Nanobody design against RNA polymerase sigma factor SigI

The nanobody covers a mostly helical surface of RNA polymerase sigma factor SigI, where nonpolar side chains and a short glycine-containing loop lie among charged residues. All structures and binding outcomes here come from computation, and none has been measured.

Target sequence: MSANQMTLGGAFNIPLENNISQVQQGNEILRNSIIESYKPFIKKVVSKVCNRFIDQTMDEFSVGLVAFNEAINQYQNGQGSKFLTFADMVIRRRIIDFIRKESRQVRHIYLDQTKPSDENTMEESFIEQQAAIDHYEEQRRIQERTEQIESYRALLLDYGITFDVLSKHCPKHADARENAKVSAKLLVEHKELVAYLKKKKQLPIKDLLQFVSCSRKTIERNRKYIIALALIYIGGFSALRSYIEPEMETVQ

Starting nanobody: DVQLQESGGGSVQAGGSLTLSCTASGLYGRYYDMGWYRQAPGKERELIATITSDGTINYKDSVQGRFIITRDNTGDNTKSTVTLQMNRLKPEDTAVYYCNTRNDLTGRNTWGQGTRVTVSS

Predicted complex (target, then binder):
Amino acid sequence: MSANQMTLGGAFNIPLENNISQVQQGNEILRNSIIESYKPFIKKVVSKVCNRFIDQTMDEFSVGLVAFNEAINQYQNGQGSKFLTFADMVIRRRIIDFIRKESRQVRHIYLDQTKPSDENTMEESFIEQQAAIDHYEEQRRIQERTEQIESYRALLLDYGITFDVLSKHCPKHADARENAKVSAKLLVEHKELVAYLKKKKQLPIKDLLQFVSCSRKTIERNRKYIIALALIYIGGFSALRSYIEPEMETVQ
Amino acid sequence: DVQLQESGGGSVQAGGSLTLSCTASGLYGRYYDMGWYRQAPGKERELIATITSDGTINYKDSVQGRFIITRDNTGDNTKSTVTLQMNRLKPEDTAVYYCNTRNDLTGRNTWGQGTRVTVSS
């Protein structure tokens, strides 16, 4: 959630923070009213983190409710951030922690459950829970990859590079791809070369040649591919590495 | 994926010291700017100390001279560890402290889970 204030119906026009202060002072009737009024907000935040529809019967929603209530308790009125911005952060962190913890716990419990034979319904329930958790994990992985692709595409444009150019100019032979990978890694190991790349949006060919074992012509021919690899490394696009480094990256 | 693992924190009396540690792992974490933010309940998250990938250090005025940020890139090129030594702690330093990495190429921030620091009078 960005730092910008979120709007939820007509209640968005009234500073919520005064009501939060009254709740912190012990007004439990107001606490329950606020929680009920903001269930759509909680559901929206939880759904965004889970990347799926969330209804009020799901465990993820309950975790979100507890997190929202904790945000009410922890919020310090008048100190800069709006309550909903703070609550969004608290909810998101608790949901991410819940999903990670449940994935490990369910997998462990499933292994222990291979012994009971009289509980077919319970065994089927554990299998369905694991499948749902595997689905959540796959959806999160897909979303992360998609976000990285869009960010990488935008970054490459700053360097005058498109995916079309990369796919057409990727070295065809594994030896040439490996040489370009070595050149990119040598570049990213030297702070001055990386600084030049970031500032000029161009390879520091003269200085890079002092570290590589290939010719200037080779570096110039592969310069866009070398830049693209370097940007994956220093931009932190780990999910994209195998996409731009075919086959050689998957060797054990 | 840059992954952050935070440690340190806890409770201490005013005037005491604590050390926070944060390890960033993933591809080329040592080229990220790293820093520490803190957030007291009800307040905006505030930047308190940064160390850039090239070693430039900046402190918020309120912690200058009391907090020391250091960065250790030894060993694996894909990891970087930042330490925040917090000295002469005051009650107003009570907050949840977050490690942050910022990639200046993408504008992307990665946040740690937060480490609670409580300074009692």

Numbering runs sequentially along each chain, without an antibody scheme. Every mutation is in the nanobody, and each step is compared with the template, the best design up to that point.

Step 1. Tyr31His + Asp54Gln. In CDR1, Tyr31 hydrogen-bonds to the backbone of target Val188 and lies against Val188, Val194 and Ile234; Asp54 in CDR2 has no consistent contact. The pair ranks worse. No reliable binding mode emerges. Histidine may cover the nonpolar patch less well, but the two effects cannot be separated.

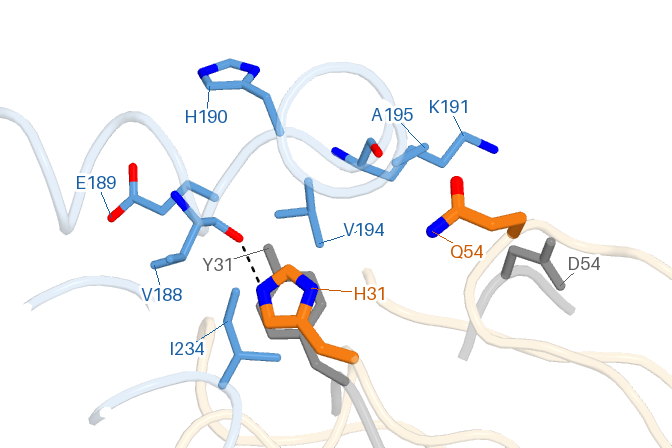
Tyr31His + Asp54Gln near target Val188, Val194 and Ile234, with old side chains gray, new ones orange and target residues blue. Only one of the repeated predictions is pictured each time, with dashes for its possible hydrogen bonds; the text follows the consensus of the predictions, so the two can differ.

Step 2. Asp104Asn. This CDR3 aspartate forms a salt bridge with target Lys198. The mutation is predicted to be strongly deleterious, and the nanobody's placement becomes uncertain. Asparagine has nearly the same shape but no charge, which suggests that the charge is what matters.

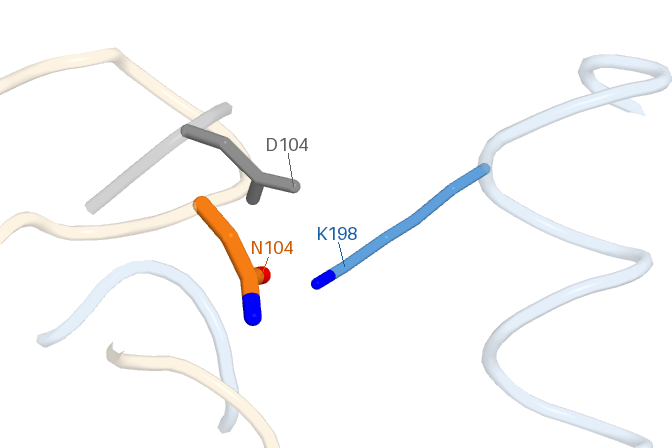
Asp104Asn overlaid on the template's pose, beside target Lys198.

Step 3. Tyr31Asp + Thr106Asn. Tyr31 covers the patch around target Val188, while Thr106 in CDR3 rests on target Phe237. This variant ranks far worse and cannot be positioned with confidence. Both mutations put more polar groups against nonpolar surface, so either could be responsible.

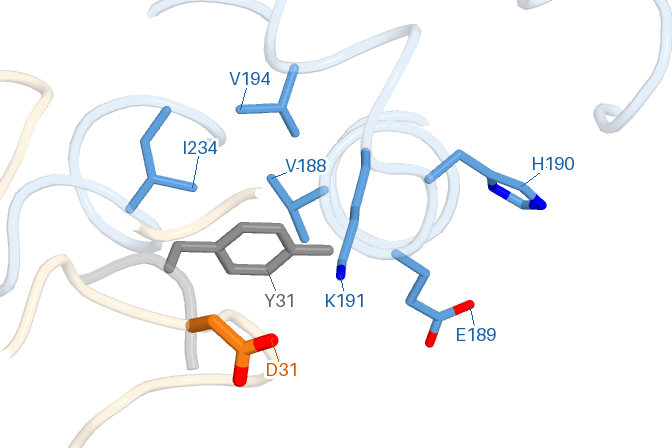
Tyr31Asp overlaid on the template's pose, near target Val188, Val194 and Ile234.

Step 4. Tyr32Leu. The CDR1 tyrosine only grazes target Ile234, Gly235 and Gly236. A large benefit is predicted, and this design becomes the template. Leu32 has no lasting target contact, and the nanobody repositions. The contacts do not explain the gain, though removing the ring may let neighboring residues settle better.

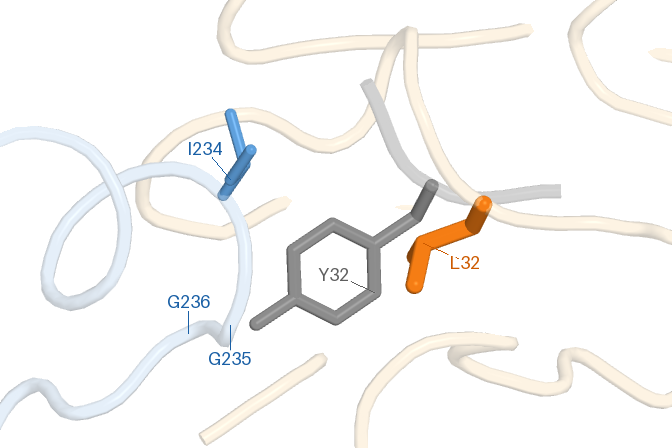
Tyr32Leu beside target Ile234, Gly235 and Gly236.

Step 5. Arg30Trp. Arg30 in CDR1 leans on target Lys191, bringing like charges close together. The variant ranks worse. Tryptophan contacts Lys191 and Val194, but nanobody Tyr31 loses Lys191 and Leu27 loses Gly236. Disturbing these neighbors may cost more than removing the repulsion gains.

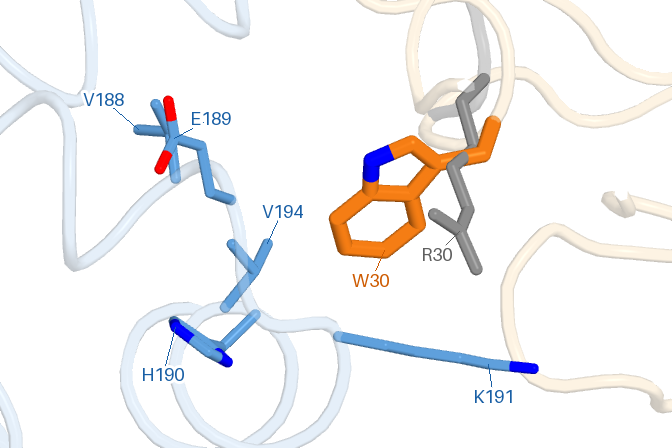
Arg30Trp near target Lys191 and Val194.

Step 6. Tyr31Glu. In this template, Tyr31 touches target Lys191 as well as Val188, Val194 and Ile234. The prediction is strongly deleterious. Glutamate forms a salt bridge with target Lys198, which apparently cannot replace the ring's packing and its hydrogen bond to the Val188 backbone.

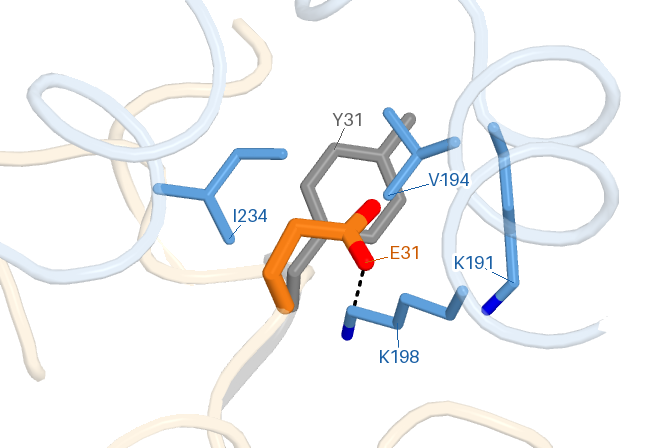
Tyr31Glu with the old binder overlaid on the new pose, near target Val194, Lys198 and Ile234.

Step 7. Leu27Pro. Leu27 in CDR1 sits against target Tyr233, Gly236 and Arg241. The mutation is predicted to be neutral and is not kept. Proline makes no persistent contact. As the nanobody shifts, Tyr31 gains a backbone hydrogen bond to target Lys198, and Asn103 loses its bond to the Gly235 backbone. The leucine's contacts seem dispensable.

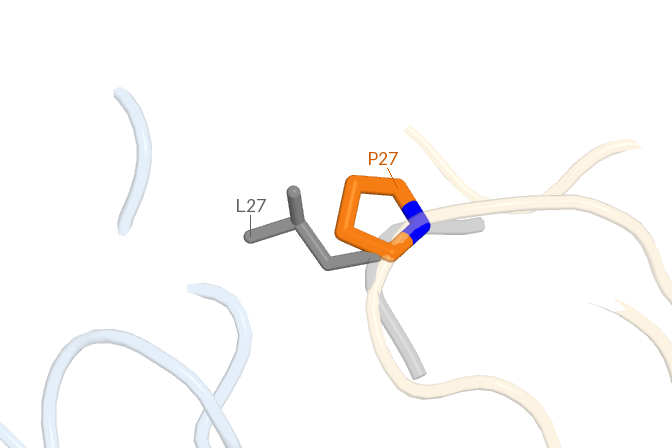
Leu27Pro with the old binder overlaid on the new pose and no target residue near enough to draw.

Step 8. Tyr31Lys + Leu105Ser. Tyr31 spans the Val188 patch, and Leu105 in CDR3 nestles against target Leu155, Lys198 and Ile234. Together the mutations rank far worse, leaving no dependable model of the complex. Both probably sacrifice nonpolar packing, although their shares of the loss are unknown.

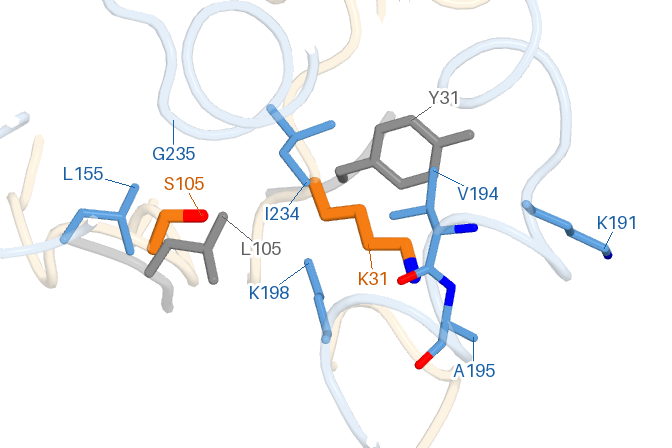
Tyr31Lys + Leu105Ser overlaid on the template's pose, near target Leu155, Val194, Lys198 and Ile234.

Step 9. Tyr31Thr. The tyrosine supplies both packing and a hydrogen bond at target Val188. Its replacement is predicted to be deleterious. Threonine merely brushes Lys191, and the nanobody moves: Gly29 and Arg30 now hydrogen-bond to the backbones of target Val188 and Ile234, respectively. These bonds may partly compensate for a side chain too short to cover the patch.

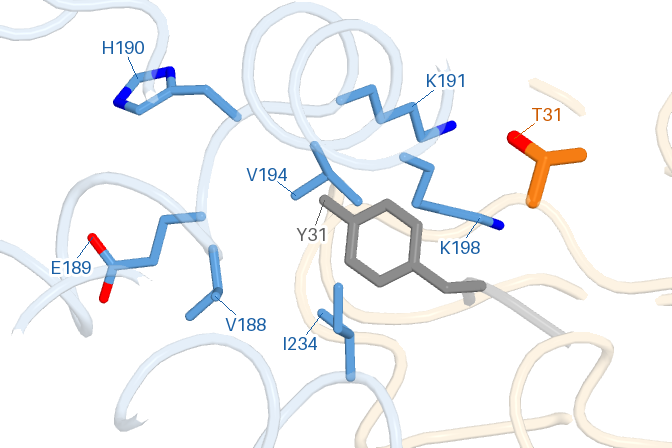
Tyr31Thr near target Val188, Lys191, Val194 and Ile234.

Step 10. Leu105Phe. Leucine fits among target Leu155, Lys198 and Ile234. The larger residue ranks far worse. Phenylalanine reaches Val194 and Leu231 but leaves Leu155, the nanobody shifts, and its Asn103 loses the hydrogen bond to the Gly235 backbone. The site seems to need a particular shape as well as hydrophobicity.

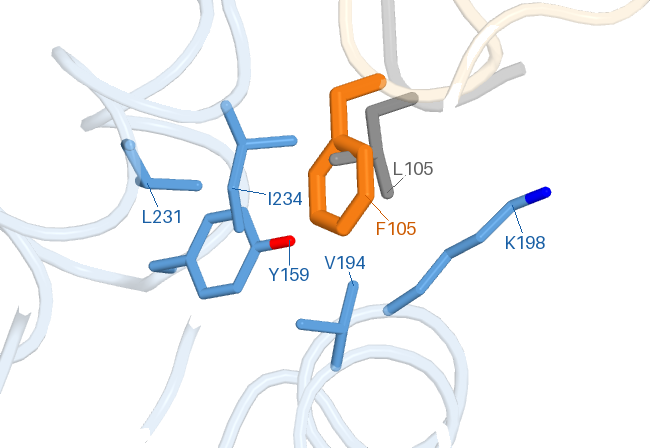
Leu105Phe with the old binder overlaid on the new pose, near target Val194, Lys198, Leu231 and Ile234.

Step 11. Arg30Lys. Arginine lies against the similarly charged target Lys191. The exchange ranks worse. Lysine only skims Val188 and Glu189. Nanobody Leu27 gains contacts with Ile232 and Ile244, but Tyr31 loses Lys191, as it does with tryptophan at position 30. This position may therefore influence how Tyr31 sits.

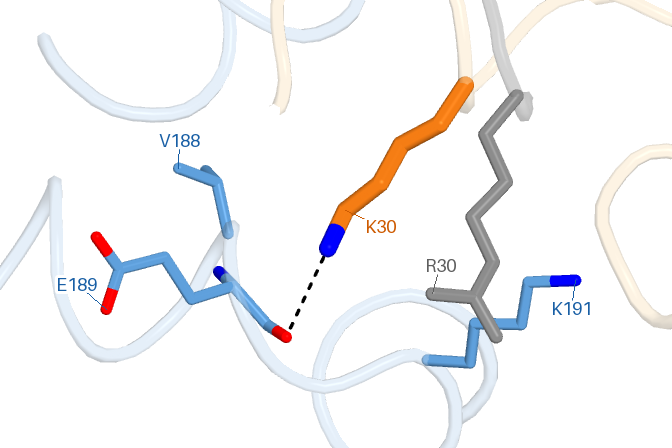
Arg30Lys near target Val188, Glu189 and Lys191.

Step 12. Gly29Ile + Thr106Ser. Gly29 in CDR1 has no regular target contact, while Thr106 touches target Gly235 and Phe237. The pair is predicted to be beneficial and joins Tyr32Leu in the template. Ser106 keeps Phe237 and hydrogen-bonds to the Gly235 backbone; Ile29 stays off the target. In the adjusted pose, Tyr28 gains Ile234 and Leu105 gains Gly235, while Leu27 loses Gly236. The new bond may help, but neither mutation is tested alone.

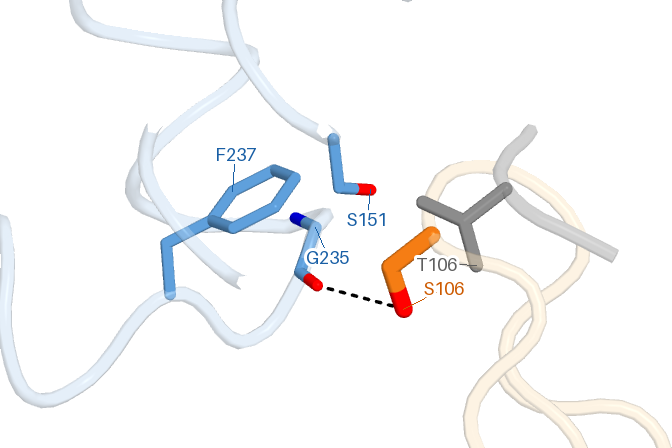
Thr106Ser near target Ser151, Gly235 and Phe237.

Step 13. Tyr31Asn + Arg108Tyr. Tyr31 still covers the Val188 patch, and Arg108 in CDR3 makes only slight contact with target Gln148. The combination ranks far worse. The nanobody shifts, and Tyr108 lies against Gln148 and Phe237, while Asn31 hardly engages the patch. Losing the ring at 31 is a likely cause, though Tyr108 may contribute.

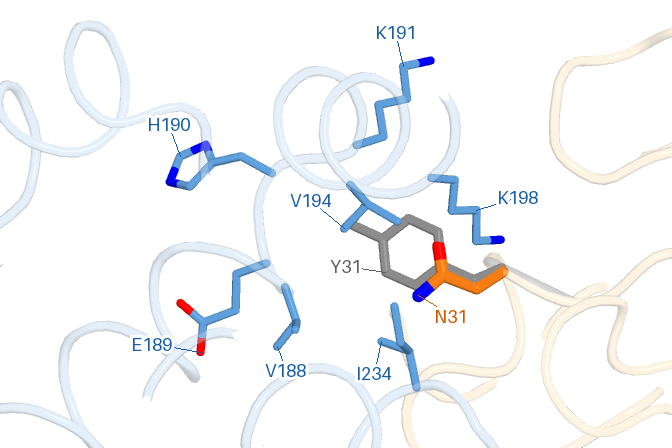
Tyr31Asn near target Val188, Val194, Lys198 and Ile234.

Step 14. Tyr31Arg. Tyrosine bonds to the target Val188 backbone and rests on Val188, Lys191, Val194 and Ile234. Arginine is predicted to be strongly deleterious. It preserves the bond and touches Lys191 and Ile234, but gives up packing on both valines, and nanobody Tyr28 loses Ile234 as the pose changes. The hydrogen bond appears insufficient without the ring.

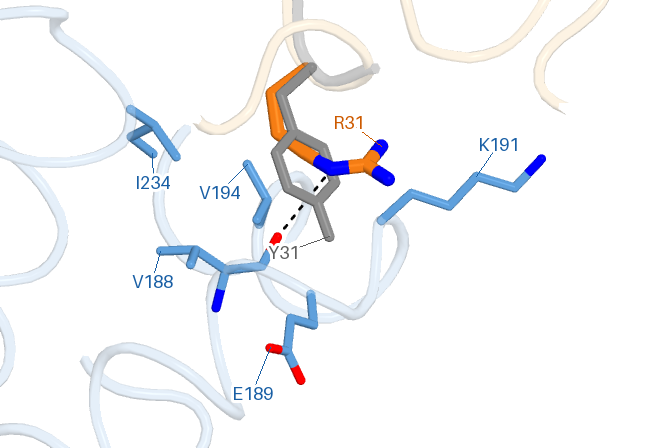
Tyr31Arg with the old binder overlaid on the new pose, near target Val188, Lys191, Val194 and Ile234.

Step 15. Tyr28Ser + Ser53Ala. Tyr28 in CDR1 lies across target Val188, Tyr233 and Ile234; Ser53 in CDR2 just reaches target Lys198. The result ranks far worse. With the nanobody displaced, Ser28 hydrogen-bonds to the Tyr233 backbone and Ala53 has no stable contact. Lost aromatic packing is the more plausible cause, although it is not isolated.

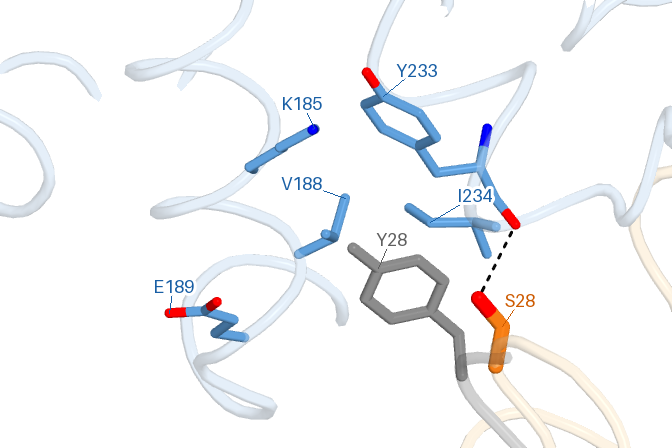
Tyr28Ser near target Val188, Tyr233 and Ile234.

Step 16. Asp104Ile. The aspartate pairs with target Lys198. A strongly deleterious effect is predicted, and no trustworthy binding mode remains. Isoleucine, like asparagine, cannot form a salt bridge, again pointing to a need for negative charge.

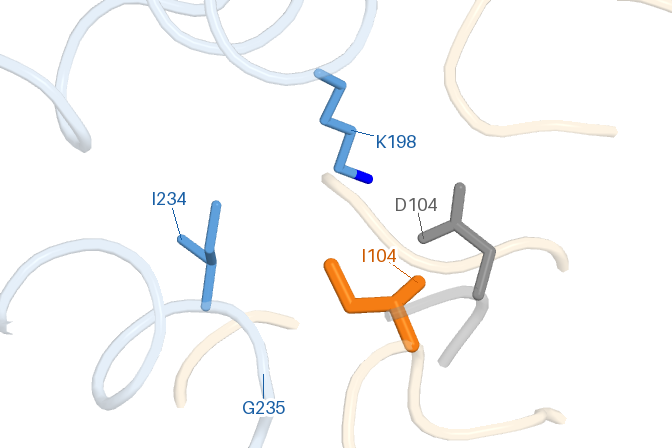
Asp104Ile overlaid on the template's pose, near target Lys198, Ile234 and Gly235.

Step 17. Leu27Asp + Arg30Glu. Leu27 now has only a glancing contact with target Arg241, and Arg30 remains near the positive Lys191. The pair ranks about level with the template and is not kept. Asp27 forms a salt bridge with Arg241, Glu30 rests on Lys191, and after a shift Arg108 hydrogen-bonds to the target Gly236 backbone. These contacts do not explain the lack of gain; solvent exposure may weaken the charge pairing.

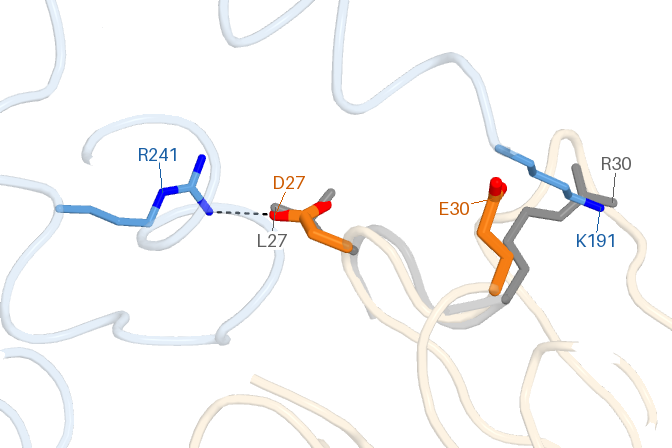
Leu27Asp + Arg30Glu with the old binder overlaid on the new pose, near target Lys191 and Arg241.

The best design is the step 12 template, Gly29Ile + Tyr32Leu + Thr106Ser. It ranks far better than the start, and its interface is predicted with confidence.

Final nanobody: DVQLQESGGGSVQAGGSLTLSCTASGLYIRYLDMGWYRQAPGKERELIATITSDGTINYKDSVQGRFIITRDNTGDNTKSTVTLQMNRLKPEDTAVYYCNTRNDLSGRNTWGQGTRVTVSS

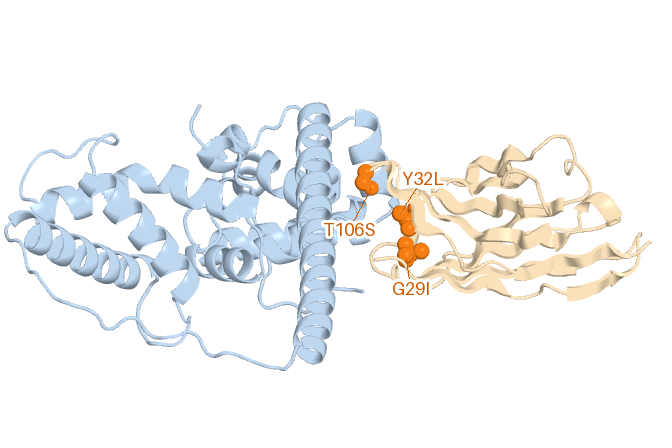
The final complex, with the target pale blue, the nanobody pale orange and the side chains that differ from the start as orange spheres.

The predictions favor a binder that covers the nonpolar surface around target Ile234. That means tyrosine at 31 over Val188 and Val194, probably tyrosine at 28 against Tyr233, and leucine at 105 reaching Leu155. They also favor aspartate at 104 opposite Lys198. Asn103 and Ser106 provide hydrogen bonds to the backbone at Ile234 and Gly235, with serine supported only alongside Ile29. Leucine is preferred to tyrosine at 32, while position 27 is tolerant.

The models argue against small or charged replacements for the contacting tyrosines, loss of the charge at 104, phenylalanine at 105, and tryptophan or lysine at 30. On this surface, a new salt bridge or hydrogen bond is not expected to make up for lost aromatic packing.